# Reading the interface between a minibinder and YxiE

The target is the universal stress protein YxiE from Bacillota.

Target sequence: MLCSKILVAYDGSDLSERSLEKAIEIAQMNAAIEMDILYTVDIPRTPYIVEDAFNSMQASMHQHGDDILAEAKAKLSSIENTFRFFKTEGQASQVILEHAEQHGCDLIVMGSRGLSGVKELLGSVSHHVVQYSSIPVFIVK

Starting binder sequence: DKRKKKIKIIEKQLSSSFKSKLKLLFSSPNVLLFRAKDKKGKRVFVLVVLNDNGNPVKMQITSNFTKAVKKVFKVMASDYGEDFDIDFDD

Backbone model:
């Protein structure tokens, strides 16, 4: 086994659920393997100023992230491995890469973009992570 | 008040189409965003576009939260003439 700390990119989608399941399978090979479960709050680039509606949407995006991480936590409750949960604002691919470096992760597990009606291309987030990661990236389809 | 009552009416009218009650995530003068479970139990997001009288004129459903949020921002921006085109076609 060639990893000790797995970073799982998780957003509650069906694909990220499969990614979490695969990461659990890897982690269960050795109880010493740790997992960081990361949700990224990706706020649109052109926000409007002075709007209570914009601030309310930002709060809702953060609450959604909290709800998603709580669901992941429930799924991990019976697993002996150590796991930690993170919610981080920013562009998803950059947040993932920075987290892996800052927290000493040695494997990234994430889903490819949905491929329905599309060639087997990676989504923009997974493509960027694969291109710039200095550690192995396990892409789940 | 009148706005909250109108939102409750919309929520009630939509609830029969879903397995769960709709949870209001966001409201503005021209758009509502709800979270629900579809008839298969899958988490979905329901965007409702409102006219100037606060009545529904368009509805969209997606299971992708990021797309739902981007669409909400695009709908809010439509009155300003700005294009909020990021990662998906609306």

Nothing here is measured experimentally: all structures and binding effects are computational predictions.

## The binder's strands and second helix

The first variant changes binder phenylalanine 26 to isoleucine, in the first strand, and phenylalanine 65 to histidine, in the second helix. The starting design, our current lead, cannot be placed reliably on the target, so neither ring has known contacts. Carrying both mutations, the modelled complex appears less stable than the lead. Its placement is also uncertain, so contacts cannot explain the loss.

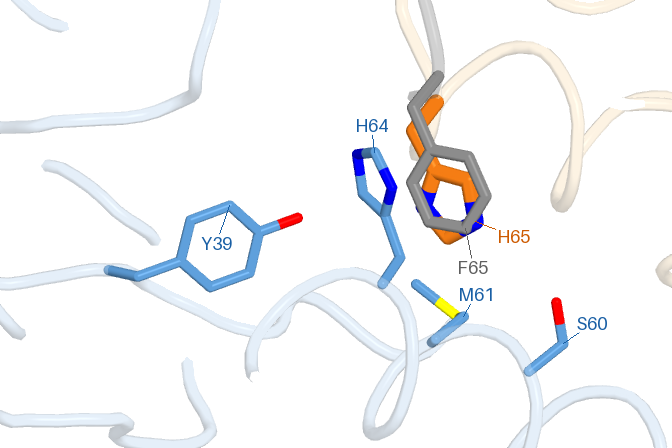
Binder phenylalanine 65 to histidine, with the old side chain in gray, the new one in orange, and target Tyr39, Ser60, Met61 and His64 in blue. Dashes in these pictures mark polar contacts in a single prediction; the text counts only contacts that most of the models share.

The next variant takes binder arginine 43 to glutamate, in the third strand, and glutamate 82 to aspartate, in a loop. Neither original residue has an assignable partner. Against the current lead, the variant ranks lower for predicted binding. No dependable binding arrangement emerges. Reversing a charge is chemically more drastic than shortening an acidic side chain, but either could be responsible.

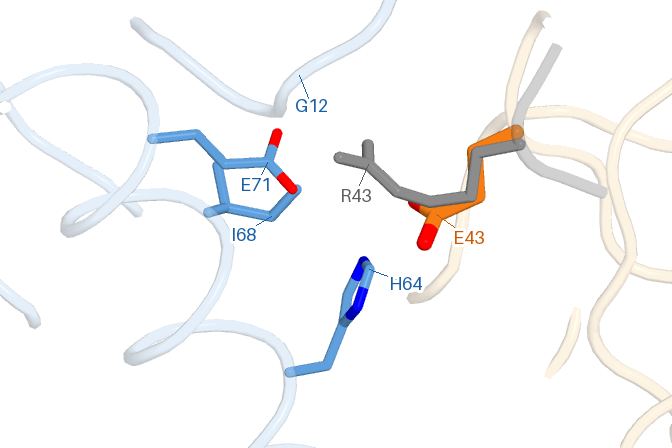
Binder arginine 43 to glutamate, shown with target Gly12, His64, Ile68 and Glu71.

Binder arginine 43 to lysine now comes with valine 69 to leucine, in the second helix, again with the original contacts unknown. What the pair does is reduce predicted binding. The position on the target stays unresolved. Lysine keeps the positive charge and leucine stays hydrophobic, which suggests that shape matters at one or both sites.

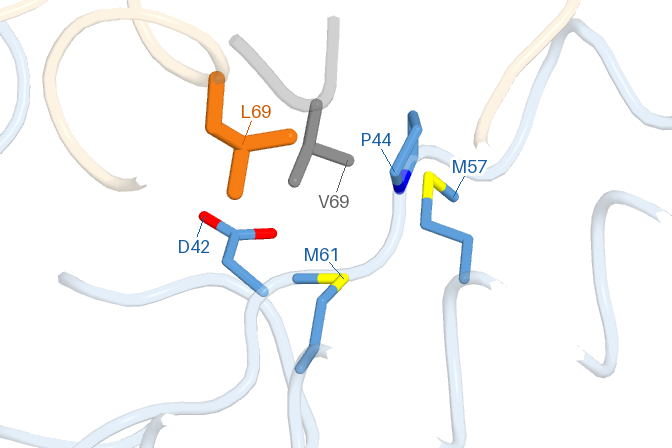
Binder valine 69 to leucine, shown with target Asp42, Pro44, Met57 and Met61.

The following variant isolates binder arginine 43 to lysine. With this mutation alone, the computed complex looks less stable than the current lead. There is no trustworthy geometry to inspect, but positive charge seems insufficient here. Arginine's flat guanidinium group can donate hydrogen bonds over a wider span than lysine's amine, and that may be the difference.

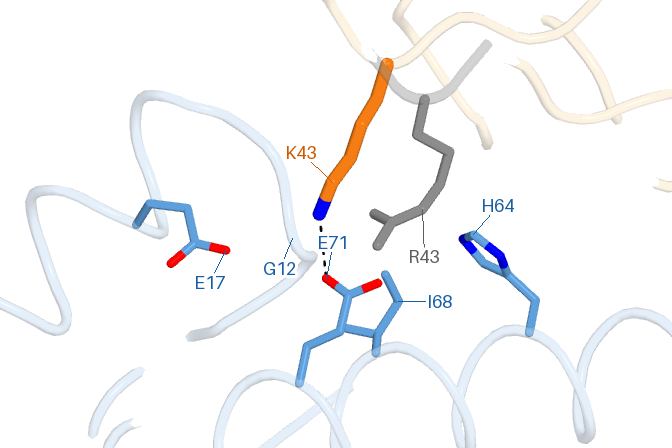
Binder arginine 43 to lysine, shown with target Gly12, Glu17, His64, Ile68 and Glu71.

Changing binder arginine 43 to alanine cuts the same side chain back to a methyl group. Compared with the current lead, this variant ranks lower for predicted binding. Its contacts cannot be assigned either. Since alanine and lysine each fall short, a reasonable inference is that arginine contributes something specific.

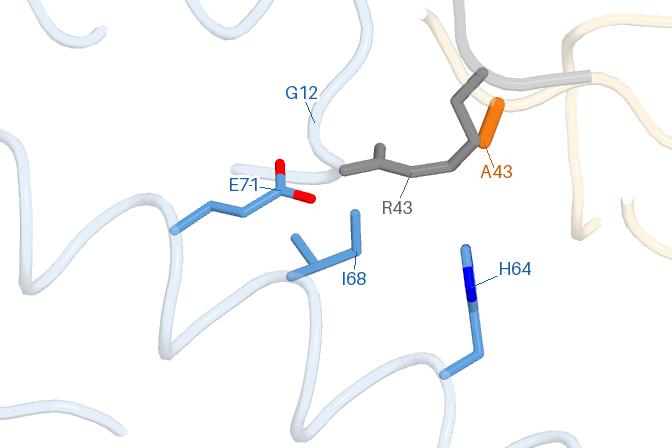
Binder arginine 43 to alanine, shown with target Gly12, His64, Ile68 and Glu71.

## The binder's aromatic side chains

Binder phenylalanine 26 to histidine is paired with leucine 33 to isoleucine, in the second strand. What the original residues touch is unknown. The predicted effect is to weaken binding. The variant finds no well-defined position, so the cost could lie in the more polar ring, the altered branching, or both.

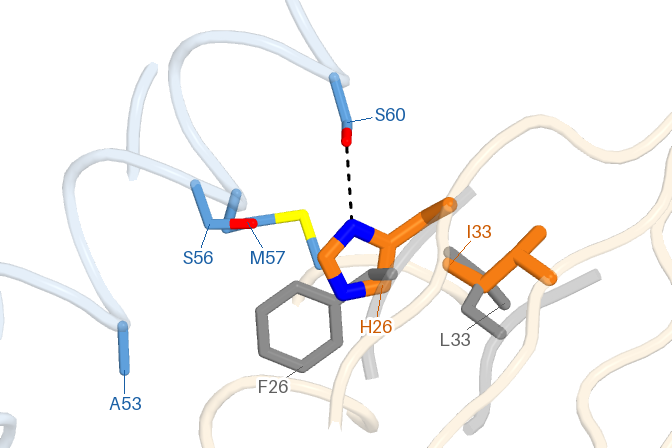
Binder phenylalanine 26 to histidine and leucine 33 to isoleucine, shown with target Ala53, Ser56, Met57 and Ser60.

In the third strand, binder phenylalanine 45 to leucine replaces a ring of unknown contacts with a smaller, branched side chain. With leucine there, the modelled complex appears less stable than the current lead. The flat aromatic surface may be useful, although the geometry remains too uncertain to show how.

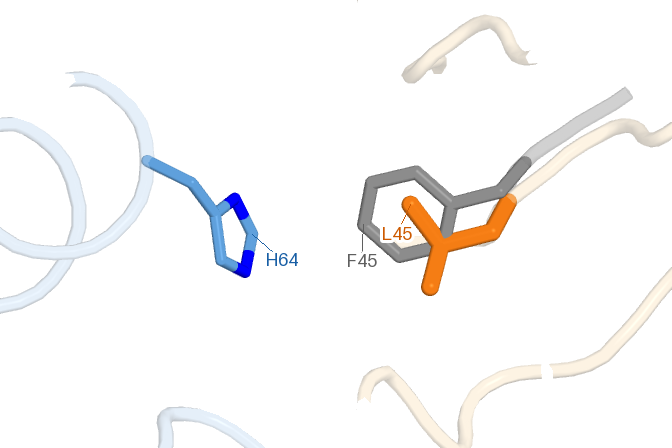
Binder phenylalanine 45 to leucine, shown with target His64.

Binder phenylalanine 65 to tyrosine adds a hydroxyl to another ring with no established partner. Set against the current lead, this variant ranks far higher for predicted binding, and it becomes the new lead. The binder now has a well-defined position, with Tyr65 resting against target His64. Tyrosine may suit this partly polar spot by combining a broad ring with a polar tip. No hydrogen bond from the hydroxyl is identified, however, so the contact does not fully explain so large a gain.

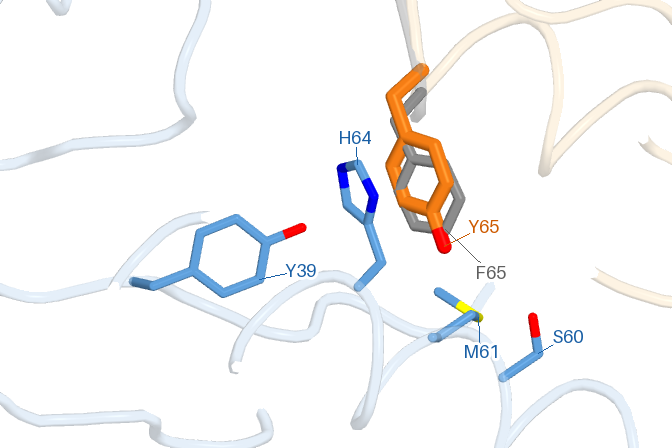
Binder phenylalanine 65 to tyrosine, shown with target Tyr39, Ser60, Met61 and His64.

With Tyr65 carried forward, binder phenylalanine 26 to isoleucine is tried alone. In the current lead, Phe26 lies against Ser56 and Met57 on a target helix. What the mutation does is sharply reduce predicted binding. Ile26 keeps target Met57 but loses Ser56, and binder Val69 also loses its contact with that methionine. The ring probably covers the helix in a way that supports neighbouring packing.

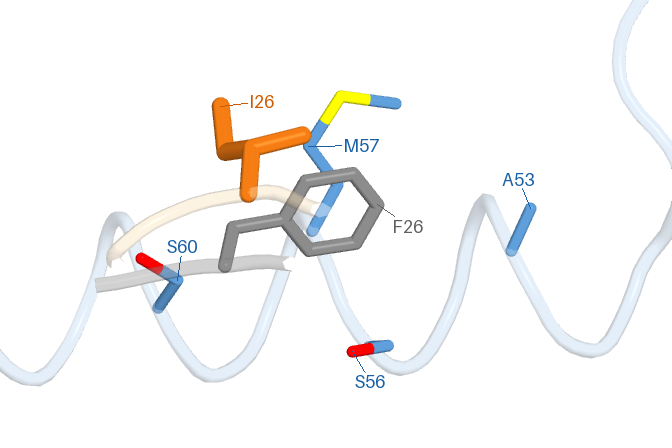
Binder phenylalanine 26 to isoleucine, shown with target Ala53, Ser56, Met57 and Ser60.

Binder tyrosine 65 to glutamine puts a flexible amide in place of the ring that meets target His64. Carrying glutamine, the computed complex appears far less stable than the current lead. The binder can no longer be placed with confidence. Polarity alone seems inadequate, and since phenylalanine also trails tyrosine, the site probably favors the ring and hydroxyl together.

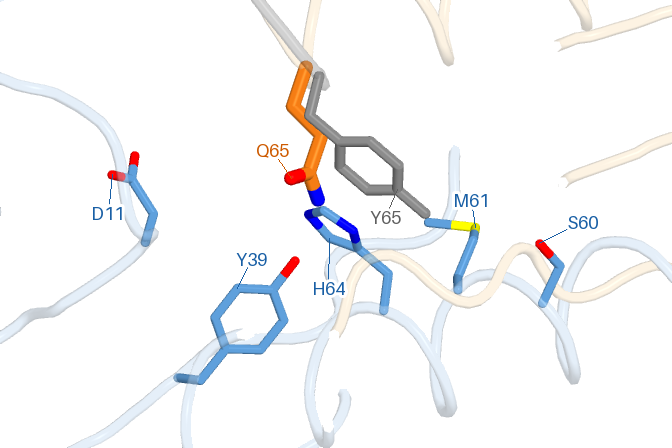
Binder tyrosine 65 to glutamine, overlaid on the earlier design's pose, with target Asp11, Tyr39, Ser60, Met61 and His64.

## Salt bridges and loop contacts

The next variant combines binder arginine 43 to tyrosine with alanine 77 to arginine. Arg43 hydrogen-bonds to the backbone of target Gly12 and forms a salt bridge, a pairing of opposite charges, with target Glu71. Ala77, in a loop, only grazes target Thr46, Tyr48 and Ile49. Relative to the current lead, the variant ranks lower for predicted binding.

Binder Tyr43 packs against target His64, Ile68 and Glu71 and hydrogen-bonds to the last, while Arg77 meets target Thr46 and Ile49. Binder Arg35 gains a hydrogen bond to target His64, and binder Lys37 a salt bridge to target Glu71, but binder Met76 loses target Met57. The new contacts apparently do not repay what is lost, though neither mutation can be blamed alone.

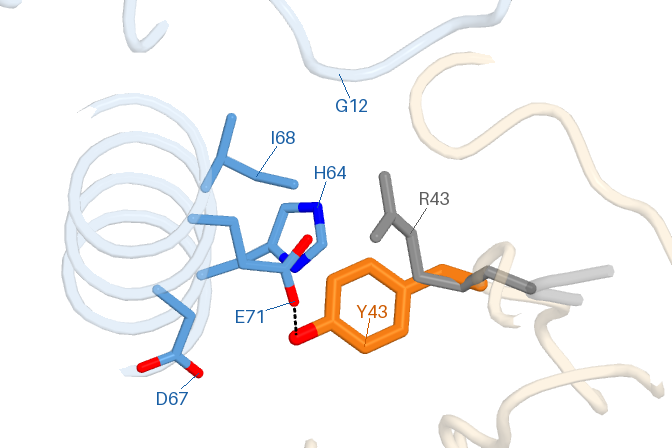
Binder arginine 43 to tyrosine, shown with target Gly12, His64, Asp67, Ile68 and Glu71.

Binder valine 69 to asparagine comes with tyrosine 80 to glutamate. Val69 nestles among target Pro44, Met57 and Met61, and Tyr80, in a loop, lies against target Tyr48 and Val50. Together the mutations greatly reduce predicted binding. Asn69 keeps both methionines but loses the proline, and Glu80 has no lasting partner, although binder Arg35 gains a hydrogen bond to target His64. Both mutations offer polar groups to largely hydrophobic surfaces, a plausible cost at either site.

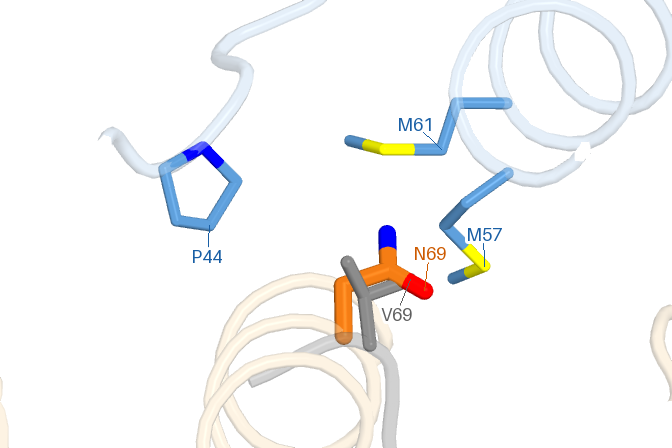
Binder valine 69 to asparagine, shown with target Pro44, Met57 and Met61.

In the second strand, binder arginine 35 to phenylalanine changes a residue that forms a salt bridge with target Asp67. With this mutation, the modelled complex looks much less stable than the current lead. Its binding arrangement becomes uncertain. A neutral ring cannot complement the aspartate's charge, so the salt bridge may help hold the binder in place.

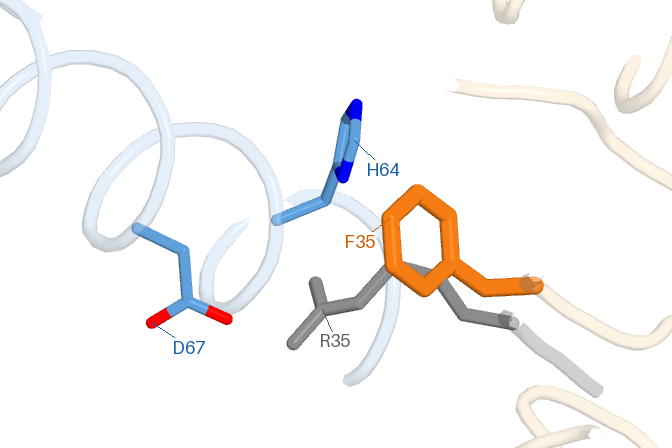
Binder arginine 35 to phenylalanine, shown with target His64 and Asp67.

Two binder loop mutations follow: asparagine 64 to lysine and glutamate 82 to aspartate. Asn64 has no persistent contact with the target, while Glu82 leans on target Tyr48. Benchmarked against the current lead, the variant ranks far lower for predicted binding. Neither new residue holds a steady contact, though binder Met76 picks up target Ala53. Aspartate may be too short to reach the tyrosine, but the added lysine could also contribute.

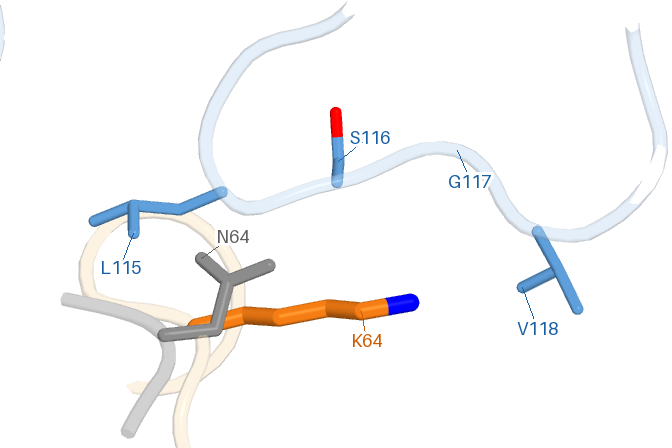
Binder asparagine 64 to lysine, shown with target Leu115, Ser116, Gly117 and Val118.

## The target's Pro44 loop and neighbouring helix

Binder lysine 70 to arginine alters a second-helix residue that just brushes target Pro44. What it does, essentially, is leave predicted binding as it was, and the lead is unchanged. Arg70 makes the same faint contact, so this position probably contributes too little for the exchange to matter.

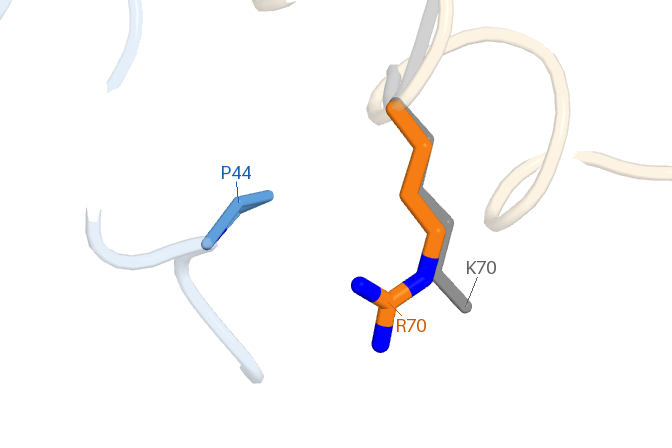
Binder lysine 70 to arginine, shown with target Pro44.

Binder phenylalanine 26 to leucine revisits the ring lying on target Ser56 and Met57. Carrying leucine, the computed complex appears far less stable than the current lead. The binder shifts, Leu26 retains only target Met57, and binder Val69 again loses that methionine. Leucine and isoleucine give up the same contacts, suggesting that hydrophobicity cannot substitute for the ring's size and shape.

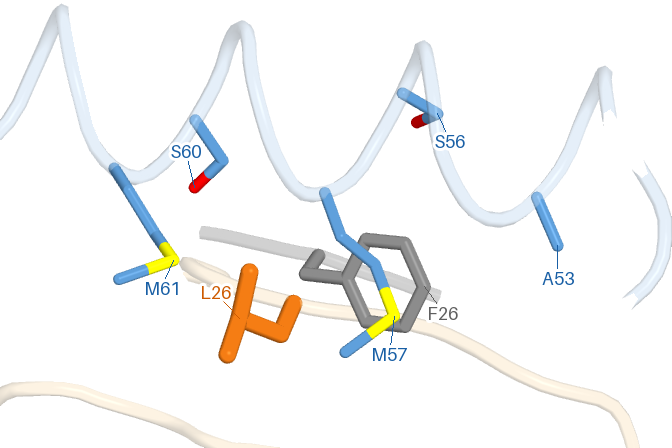
Binder phenylalanine 26 to leucine, shown with target Ala53, Ser56, Met57, Ser60 and Met61.

Binder threonine 66 to phenylalanine enlarges a second-helix residue with no regular target partner. This variant ranks about level with the current lead for predicted binding and is not kept. Phe66 only skims target Asp42, and a nonpolar ring presumably has little to offer that acidic loop residue.

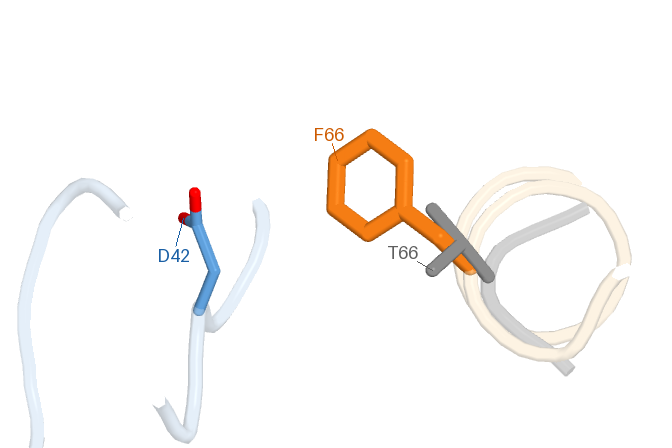
Binder threonine 66 to phenylalanine, shown with target Asp42.

Binder leucine 25 to methionine is combined with threonine 66 to glutamine. Leu25, in the first strand, makes a backbone hydrogen bond to target Ser60, while Thr66 lacks a steady contact. The effect is to boost predicted binding, and both mutations enter the new lead. Met25 keeps the backbone bond and adds packing against target His64, while Gln66 hydrogen-bonds to the backbone of target Asp42. Longer, flexible side chains plausibly reach these extra partners, but the gain cannot be assigned to either alone.

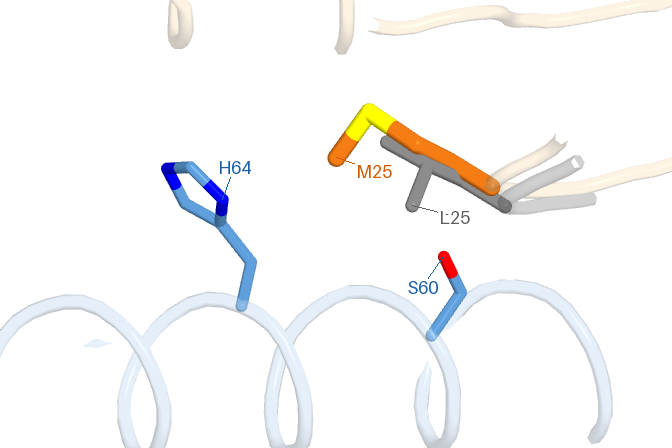
Binder leucine 25 to methionine, shown with target Ser60 and His64.

On this lead, binder lysine 70 to asparagine accompanies lysine 71 to leucine, both in the second helix. Lys70 lightly touches target Pro44, and Lys71 has no consistent partner. With both mutations, the modelled complex appears about as stable as the current lead, which stays in place. Asn70 still grazes the proline and Leu71 remains unengaged, so neither charge seems important to the interface.

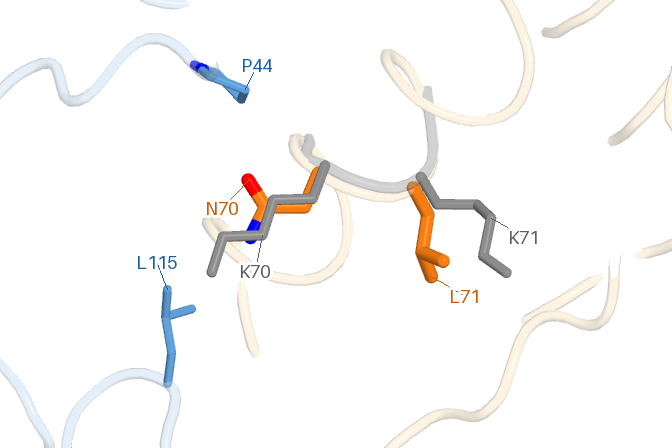
Binder lysine 70 to asparagine and lysine 71 to leucine, shown with target Pro44 and Leu115.

## The whole interface

The best design carries three binder mutations: leucine 25 to methionine, phenylalanine 65 to tyrosine and threonine 66 to glutamine. It ranks far above the start for predicted binding, and its interface is modelled with confidence.

Final binder sequence: DKRKKKIKIIEKQLSSSFKSKLKLMFSSPNVLLFRAKDKKGKRVFVLVVLNDNGNPVKMQITSNYQKAVKKVFKVMASDYGEDFDIDFDD

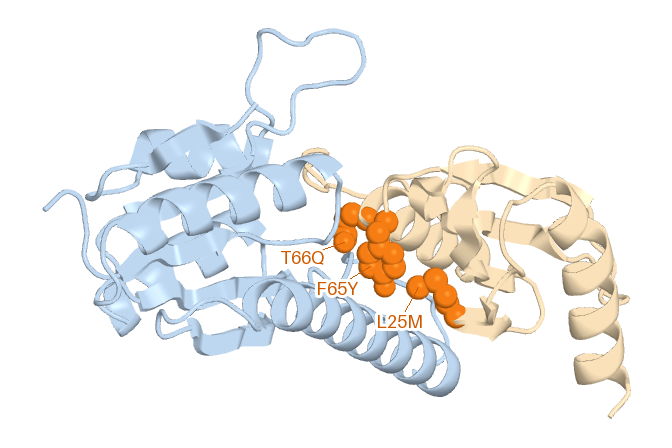
The final complex, with the target in pale blue, the binder in pale orange, and side chains that differ from the start as orange spheres.

The predictions favor hydrophobic packing around target Met57, which is contacted by binder Phe26, Val69, Val72, Phe73 and Met76. Binder Phe73 also spreads across target Ile43, Pro44, Thr46, Ile49, Phe54 and Met61, although its role, like those of binder Val72 and Met76, is untested by mutation. A second cluster surrounds target His64 with binder Met25, Phe45 and Tyr65. Among the residues tried, the binder does best with tyrosine at 65 and phenylalanine at 26 and 45.

Around this packing, the predictions favor matched polar groups. Binder Lys23 and Arg35 pair with target Asp67, and binder Arg43 links target Glu71 with the Gly12 backbone. Binder Met25 and Gln66, favored as a pair, hydrogen-bond to target Ser60 and Asp42 respectively, the methionine through its backbone.

On the binder, the predictions argue against aliphatic replacements for Phe26 or Phe45, giving up Tyr65, or replacing Arg35 or Arg43. Paired mutations also caution, less directly, against strongly polar residues at 69 and 80 or a shorter side chain at 82. Binder positions 70 and 71 tolerate the changes tried, with no predicted gain in binding.